User: The target is the flagellar assembly factor FliW from Brevibacillus fluminis: MGGGGSMLVQTPLFGEISIDREKVVTFQHGIPGFENEKQFVFLPMDDSLFTVMQSVTSSLHFIVVRPFQLFPDYDFEIPTSFVNQLEIKEPDEVVIYNIVVLHDDWKKSTVNMQAPIVINSRNGKGLQIVLNQYKIKQPLFPQSVQVKNG
The starting minibinder is: LPEVEVELEVEILSSDRVRARLRILDDDDDDVVELEGEIPKSSVPKTILRRALAEVEESGRDSARIRLRIGFGQLFALLPALSSSDESRQSVNQ

The two are predicted to dock like this:
Amino acid sequence: MGGGGSMLVQTPLFGEISIDREKVVTFQHGIPGFENEKQFVFLPMDDSLFTVMQSVTSSLHFIVVRPFQLFPDYDFEIPTSFVNQLEIKEPDEVVIYNIVVLHDDWKKSTVNMQAPIVINSRNGKGLQIVLNQYKIKQPLFPQSVQVKNG
Amino acid sequence: LPEVEVELEVEILSSDRVRARLRILDDDDDDVVELEGEIPKSSVPKTILRRALAEVEESGRDSARIRLRIGFGQLFALLPALSSSDESRQSVNQ
Repeated sequence: MGGGGSMLVQTPLFGEISIDREKVVTFQHGIPGFENEKQFVFLPMDDSLFTVMQSVTSSLHFIVVRPFQLFPDYDFEIPTSFVNQLEIKEPDEVVIYNIVVLHDDWKKSTVNMQAPIVINSRNGKGLQIVLNQYKIKQPLFPQSVQVKNG
Repeated sequence: LPEVEVELEVEILSSDRVRARLRILDDDDDDVVELEGEIPKSSVPKTILRRALAEVEESGRDSARIRLRIGFGQLFALLPALSSSDESRQSVNQ
């Protein structure tokens, strides 16, 4: 239980907040494009599908979602090297998030299905991986819903 | 974070289920999308459900119509539930 206690995190969306240090997810090599950002917390937005992936050391943040609620057919195997690096021993340790890009026109908002964020919830280790078979710009808007010609 | 105007009609069906009709409105208050379906109360964002239930109670009926400005996170929680219901397929296609 080492490293207990709280820390203060500055967030653009919520101001200054107190976070349990055990909630910090460590990305050993950062995130592609942000390799110096190695520590994030995941802050669920109240009453919302969205979660904020907030850097603990800077103002950097992403809007993310749990993809399986939106895309039941989203299915992939985590490569064995990443399973070992994350020290995943059981499937229920795995938490998946995907980064959302919001547009003013809600119909144009997308989620990056190609690059899920994989977290071992037991030890707080995270990685972003690349699955070339999926879209970078998957529409969040359900394709089964018809838009009226109005 | 971005928001959108909606009109939501809710009918209480049981302790854990509602019938909901969602109209997503554009800047001119014309509906762009209209969906209807029977869904679990748990699939409705809490603040939206609370307001709908309060309006139902105030009306003295089993249903209410409310107009809301909601965030995209709330919107995208509602859309899949309504679009995947077997009963909503008939309502959407008219």

Model: The structures and binding effects discussed here are a prediction model's estimates, not measurements.

User: Does mutating the binder's phenylalanine 72 to valine and leucine 75 to phenylalanine give stronger binding than the starting parent?

Model: No, predicted binding weakens. Val72 still meets the target's Phe50 and Trp106, and Phe75 adds Phe141 to its Trp106 contact. However, the pose shifts and the binder's Asp31 loses its salt bridge to the target's Lys148. Valine may fill the aromatic patch less well.

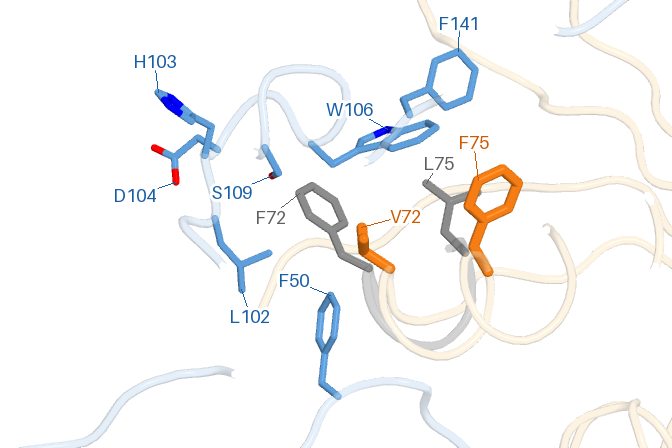
Phenylalanine 72 to valine and leucine 75 to phenylalanine near Phe50, Trp106 and Phe141, with old side chains gray, new ones orange and target residues blue. These views use one predicted model apiece and draw its polar contacts as dashes; a bond that most other predictions lack is treated as absent in the text.

User: I'm thinking about serine 84 to arginine and serine 88 to alanine. Worth it?

Model: Probably, yes. A gain in binding is predicted, and this candidate becomes the parent. Neither serine has a steady target contact, nor does Ala88. The longer Arg84 reaches from the second helix to hydrogen-bond with the backbone of the target's Gln69, a plausible source of the gain.

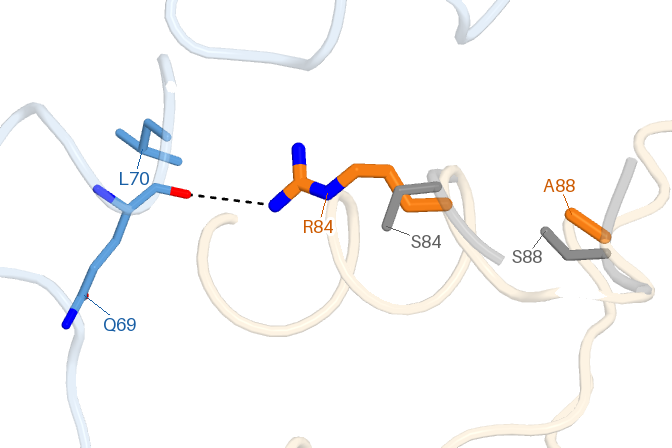
Serine 84 to arginine and serine 88 to alanine, with the target's Gln69 and Leu70.

User: Evaluate the effect on affinity of threonine 47 to serine, leucine 75 to alanine and asparagine 93 to tyrosine.

Model: Predicted affinity decreases sharply. Ser47 keeps threonine's hydrogen bonds to the target's Asp47 but loses the packing. Ala75 gives up the target's Trp106, Tyr93 gives up Lys148, and the pose shifts. Trimming nonpolar surface probably contributes.

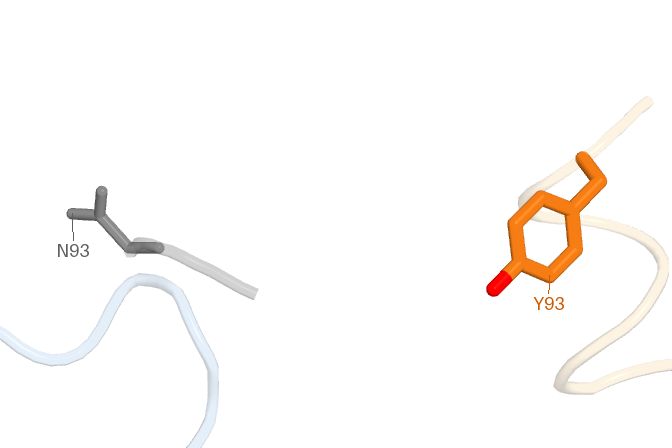
Asparagine 93 to tyrosine, with the old binder overlaid on the new pose and no target residue close enough to draw.

User: Relative to the parent, would aspartate 28 to proline, alanine 77 to arginine, serine 83 to glutamate and valine 92 to isoleucine raise or lower binding?

Model: Raise it, the prediction says, so all four carry forward. Ala77 only grazes the target's Leu49, whereas Arg77 lies against Ser48 and Leu49 and pairs its charge with Asp47. Pro28 gains contact with the target's Asp105, Glu83 settles against Phe141, and position 92 stays marginal. The binder's Asp27 also picks up the target's Trp106 and Lys107. No single mutation can take the credit.

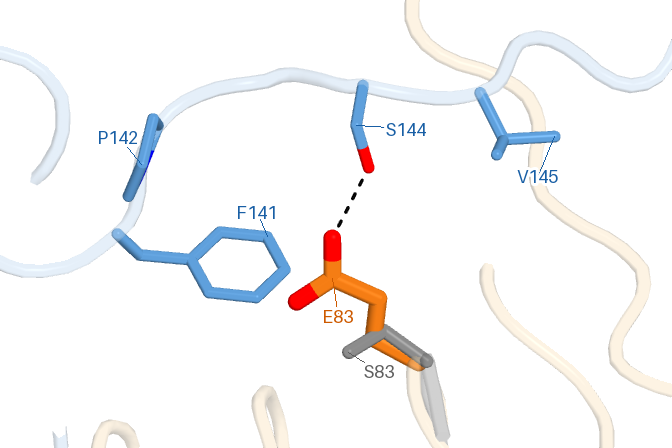
Serine 83 to glutamate beside the target's Phe141, Pro142, Ser144 and Val145.

User: Do phenylalanine 72 to serine, glycine 73 to leucine, glutamine 90 to serine and serine 91 to tryptophan weaken or strengthen the association?

Model: They weaken it greatly in the prediction, which finds no reliable binding arrangement. In the parent, Phe72 nestles against the target's Phe50 and Trp106, Gly73 hydrogen-bonds backbone to backbone with Leu49, and positions 90 and 91 lie along Val147. Removing a ring and crowding the glycine site could both hurt.

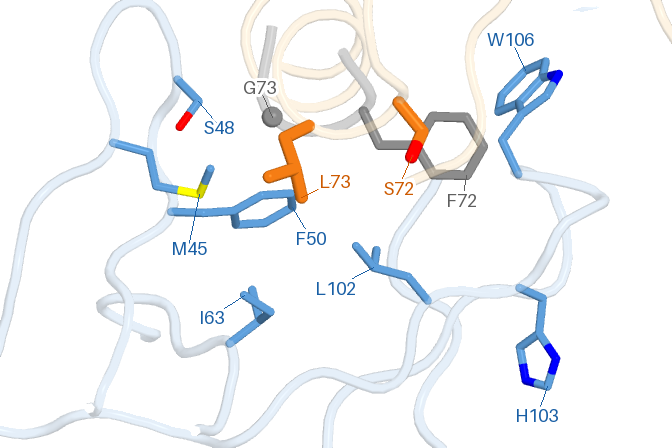
Glycine 73 to leucine and phenylalanine 72 to serine near the target's Met45, Phe50 and Trp106.

User: With aspartate 27 to alanine and glycine 73 to proline, does the binder hold on more tightly?

Model: Seemingly not; its predicted grip loosens greatly. Ala27 loses the hydrogen bond to the target's Trp106 and the salt bridge to Lys107. Pro73 touches the target's Met45 and Phe50, but proline has no amide hydrogen to donate, and the backbone bond to Leu49 disappears as the pose shifts.

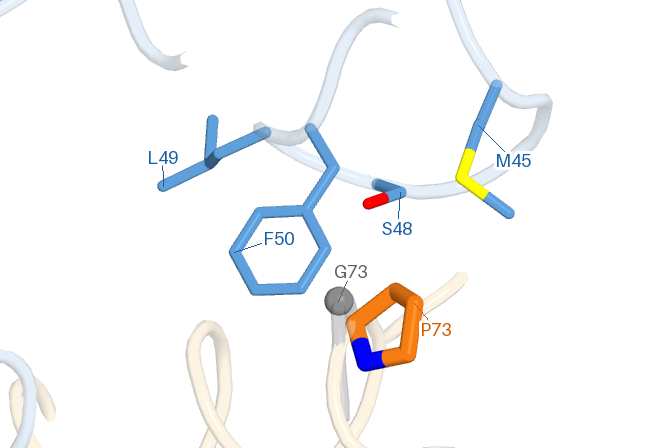
Glycine 73 to proline beside the target's Met45, Leu49 and Phe50.

User: Do leucine 1 to isoleucine, proline 28 to alanine and isoleucine 92 to leucine bring stronger binding?

Model: No, modelled binding weakens. Ile1 adds the target's Ile63 to its Met45 contact, but Ala28 only brushes Asp105 and Leu92 loses a faint contact. The binder's Asp27 also stops bonding to the target's Trp106, so the rigid proline may help position that loop.

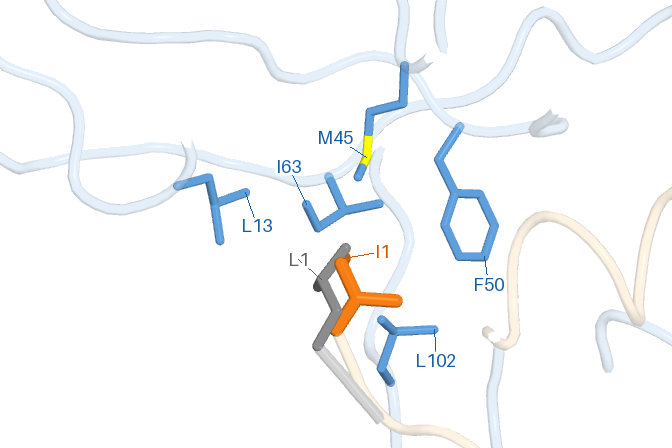
Leucine 1 to isoleucine near the target's Met45 and Ile63.

User: Are aspartate 27 to glutamate, glutamate 83 to threonine and arginine 89 to phenylalanine worth it?

Model: Probably not; binding is predicted to fall. Glu27 keeps aspartate's contacts, yet the binder's neighboring Pro28 and Asp29 lose the target's Asp105 and Lys107, respectively. The longer acid may disturb the loop. Thr83 also retreats from the target's Phe141, and Phe89 loses arginine's glancing contacts.

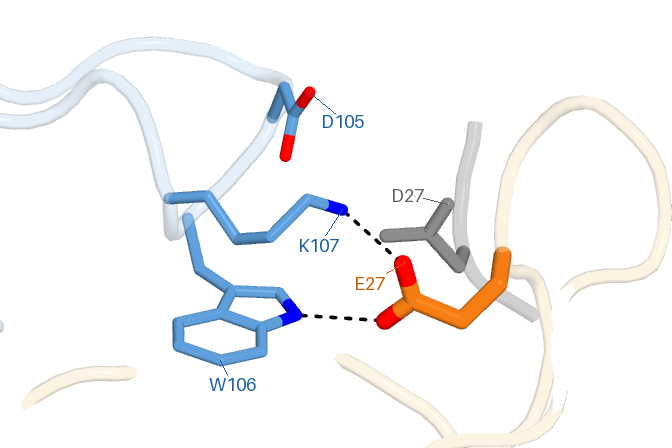
Aspartate 27 to glutamate with the target's Asp105, Trp106 and Lys107.

User: Evaluate glutamate 83 to serine, arginine 89 to leucine and glutamine 90 to alanine.

Model: There is no discernible effect on predicted affinity, and the parent stays. Ser83 trades the target's Phe141 for Pro142 and a hydrogen bond to Ser144. Leu89 and Ala90 lose touch with the target, but the binder's Asp31 and Val33 pick up the target's Val147, perhaps compensating.

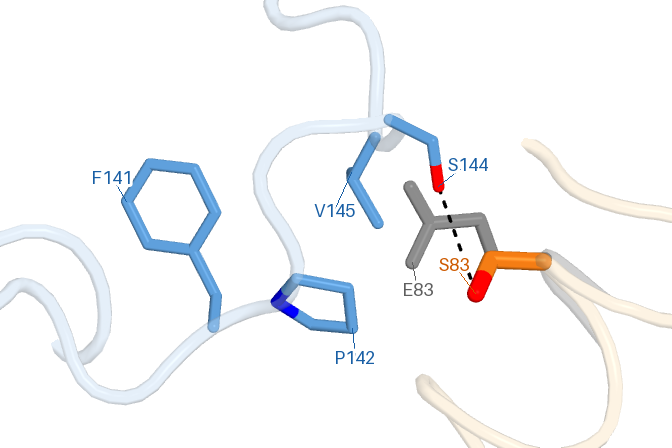
Glutamate 83 to serine beside the target's Phe141, Pro142 and Ser144.

User: Would glutamine 90 to alanine with isoleucine 92 to leucine raise or lower binding?

Model: Neither; predicted binding is about level, so the parent stays. Ala90 loses glutamine's backbone bond to the target's Val147 and most of its contact with Val145, while Leu92 moves onto Val145. This edge seems tolerant of such exchanges.

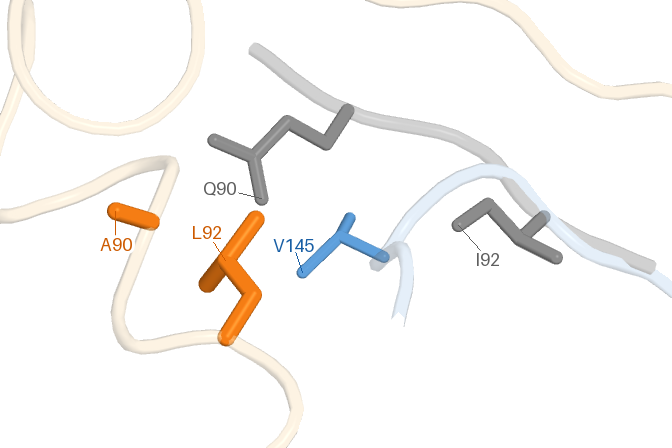
Glutamine 90 to alanine and isoleucine 92 to leucine near the target's Val145, with the old binder overlaid on the new pose.

User: Do leucine 1 to lysine, lysine 46 to glutamate and proline 80 to arginine weaken or strengthen the association?

Model: They weaken it severely in the model. Lys1 still touches the target's Met45, and Arg80 gains Leu70 and the Gln69 backbone. Glu46 keeps its backbone bond to the target's Asp47 but brings a negative charge beside it, probably causing repulsion. The binder's Gly73 also loses its bond to the target's Leu49.

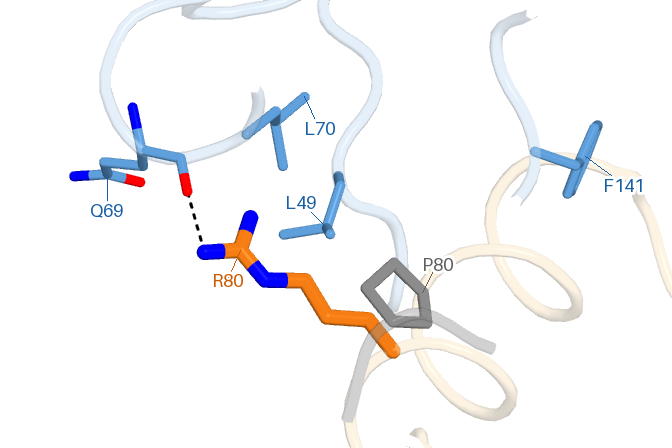
Proline 80 to arginine near the target's Gln69 and Leu70.

User: Does the candidate with phenylalanine 72 to leucine, glycine 73 to aspartate and arginine 89 to lysine hold on more tightly?

Model: Seemingly not; its modelled grip loosens. The pose shifts, and Leu72 keeps the target's Trp106 but swaps Phe50 for Leu102 and Phe141. Asp73 presses a charge against the target's nonpolar Met45 and Phe50, and the Leu49 backbone bond goes, again suggesting that glycine fits best. Lys89 has no lasting contact.

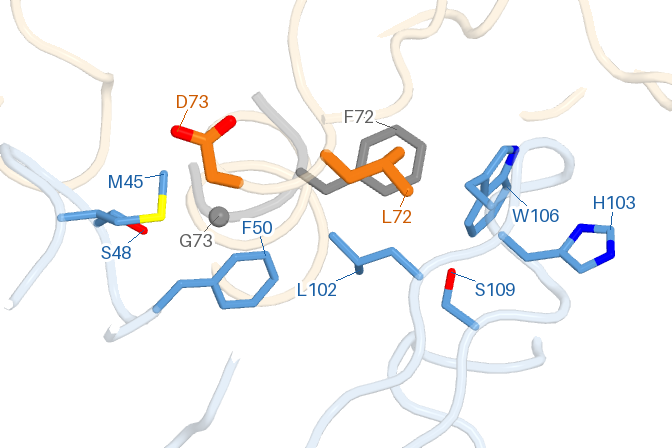
Phenylalanine 72 to leucine and glycine 73 to aspartate among the target's Met45, Phe50, Leu102 and Trp106.

User: Do phenylalanine 76 to leucine, leucine 79 to isoleucine and glutamine 90 to isoleucine bring stronger binding?

Model: Yes, stronger binding is predicted, making this the parent. Leu76 keeps the target's Leu140 and Phe141 and exchanges Trp106 for Leu49 and Phe50. Ile79 also leaves Trp106, adding Pro142 and Val145, while Ile90 only skims Val145. In the shifted pose, the binder's Pro2 and Val4 meet the target's Trp106, and Ile24 meets Phe141. The nonpolar surfaces may simply mesh better.

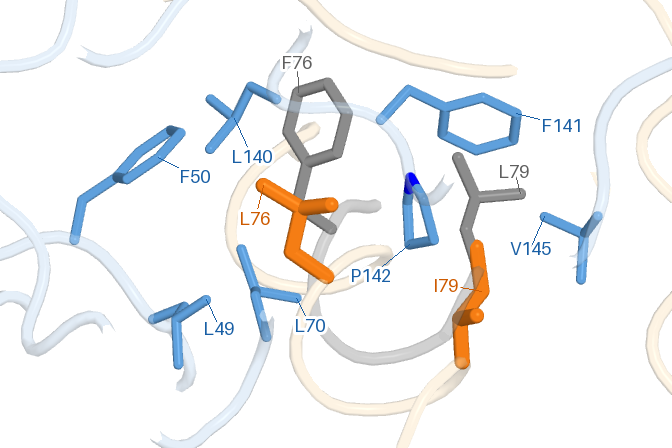
Phenylalanine 76 to leucine and leucine 79 to isoleucine against the target's Leu49, Phe50, Phe141 and Val145.

User: I'm considering aspartate 31 to proline and phenylalanine 72 to methionine. Worth it?

Model: Probably not; a drop in binding is predicted. Pro31 cannot keep the salt bridge to the target's Lys107. Met72 retains the target's Phe50, Leu102 and Trp106 but misses Leu140 and Phe141, suggesting that a broad ring spans this patch better.

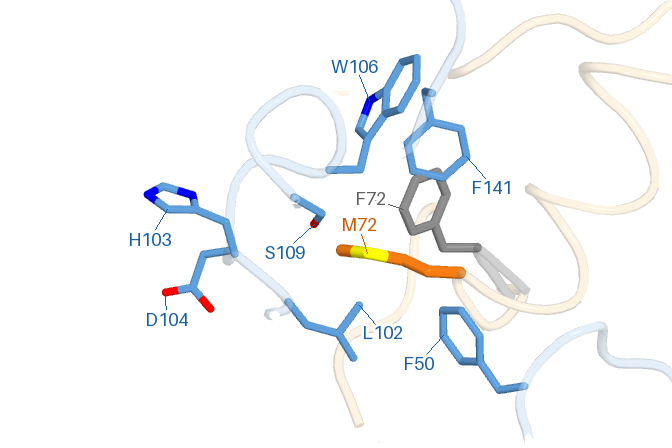
Phenylalanine 72 to methionine amid the target's Phe50, Leu102, Trp106 and Phe141.

User: Evaluate proline 2 to tyrosine with threonine 47 to asparagine.

Model: Computed affinity decreases. Tyr2 keeps the target's Leu102 but trades Trp106 for His103. Asn47 holds the target's Asp47 only through its backbone, losing the side-chain hydrogen bond that threonine's hydroxyl supplies. Either loss could matter.

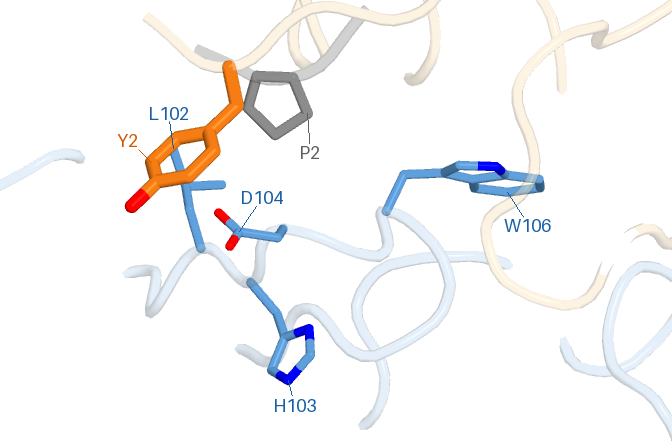
Proline 2 to tyrosine near the target's Leu102, His103 and Trp106.

User: Would aspartate 31 to glutamate and proline 80 to alanine raise or lower binding?

Model: Lower it, according to the model. Glu31 keeps the target's Lys107 and Val147, and Ala80, like proline, only skims Gln69 and Leu70, so their contacts don't explain the drop. Nearby, the binder's Arg77 and Ile79 lose some packing.

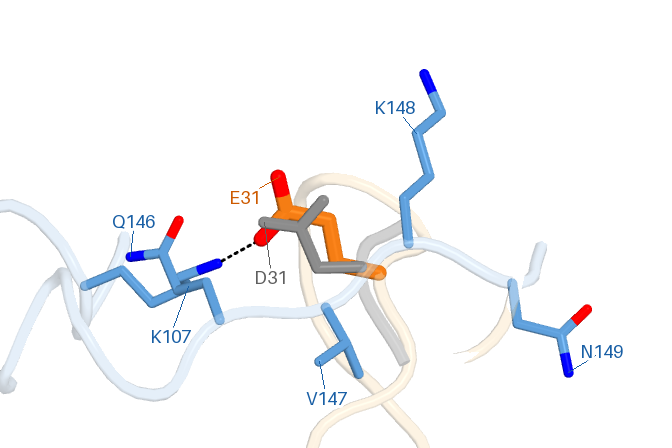
Aspartate 31 to glutamate beside the target's Lys107 and Val147.

User: Do leucine 76 to tyrosine and asparagine 93 to arginine weaken or strengthen the association?

Model: They are predicted to weaken it. Tyr76 hydrogen-bonds to the target's Ser109 and Trp106 backbone but gives up Leu49 and Phe141, and Arg93 loses a light touch on Val147. The binder's Pro2 and Val4 leave the target's Trp106. The new bonds apparently don't repay the lost packing.

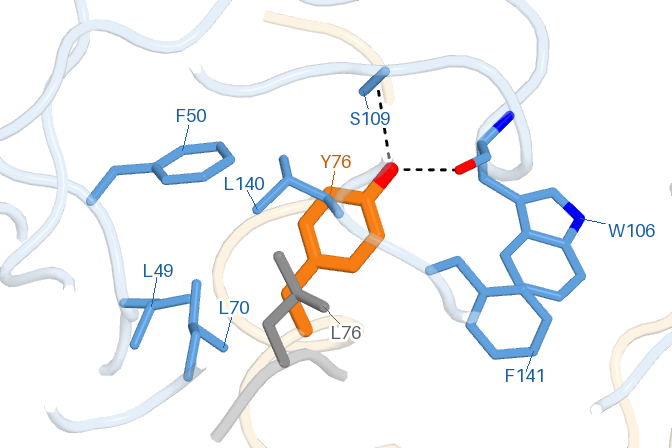
Leucine 76 to tyrosine among the target's Phe50, Trp106, Ser109 and Leu140.

User: Does the binder hold on more tightly with glutamate 3 to aspartate and aspartate 27 to isoleucine?

Model: Seemingly not; its predicted grip is far looser. Position 3 only grazes the target's Trp106 either way. Uncharged Ile27 loses the salt bridge to the target's Lys107, and the binder's Pro28 comes away too, so the acid probably helps anchor this loop.

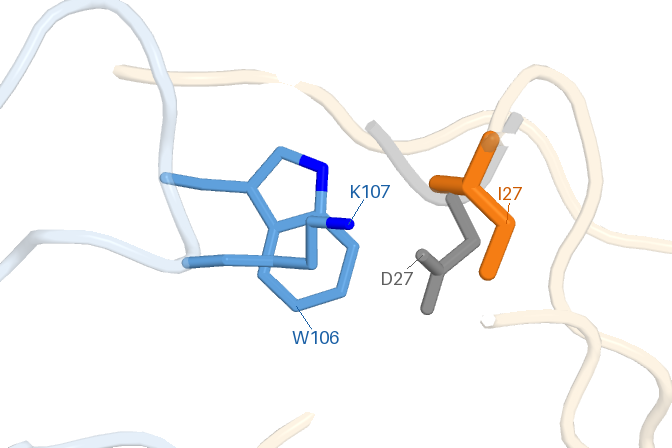
Aspartate 27 to isoleucine beside the target's Trp106 and Lys107.

User: Which design is best overall, and what does this target want?

Model: The best is the parent that gained Leu76, Ile79 and Ile90, while keeping Pro28, Arg77, Glu83, Arg84, Ala88 and Ile92. It is predicted to bind far better than the start, with a confidently modelled interface: LPEVEVELEVEILSSDRVRARLRILDDPDDDVVELEGEIPKSSVPKTILRRALAEVEESGRDSARIRLRIGFGQLLRLIPALERSDEARISINQ

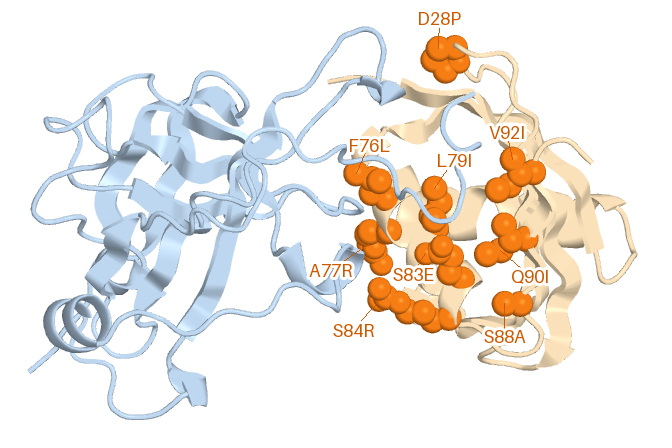
The final complex, with the target pale blue, the binder pale orange and side chains that differ from the start as orange spheres.

The predictions favor a close-fitting nonpolar core. The binder's Phe72, Leu76 and Ile79 cover the target's Phe50, Trp106, Leu140 and Phe141, with Pro2, Val4 and Ile24 also on Trp106. Glycine suits binder position 73, whose backbone meets the target's Leu49.

Around that core, they favor acids at binder positions 27, 29 and 31 facing the target's Lys107, with proline at 28. The binder's Lys46, Thr47 and Arg77 suit the target's Asp47, and Arg84 reaches the Gln69 backbone. Binder positions 83, 90 and 92 appear more forgiving.

They argue against replacing the binder's Phe72, Gly73 or Asp27, putting tyrosine at 76, or placing an acid beside the target's Asp47. Every candidate combines mutations, so these individual preferences remain inferences.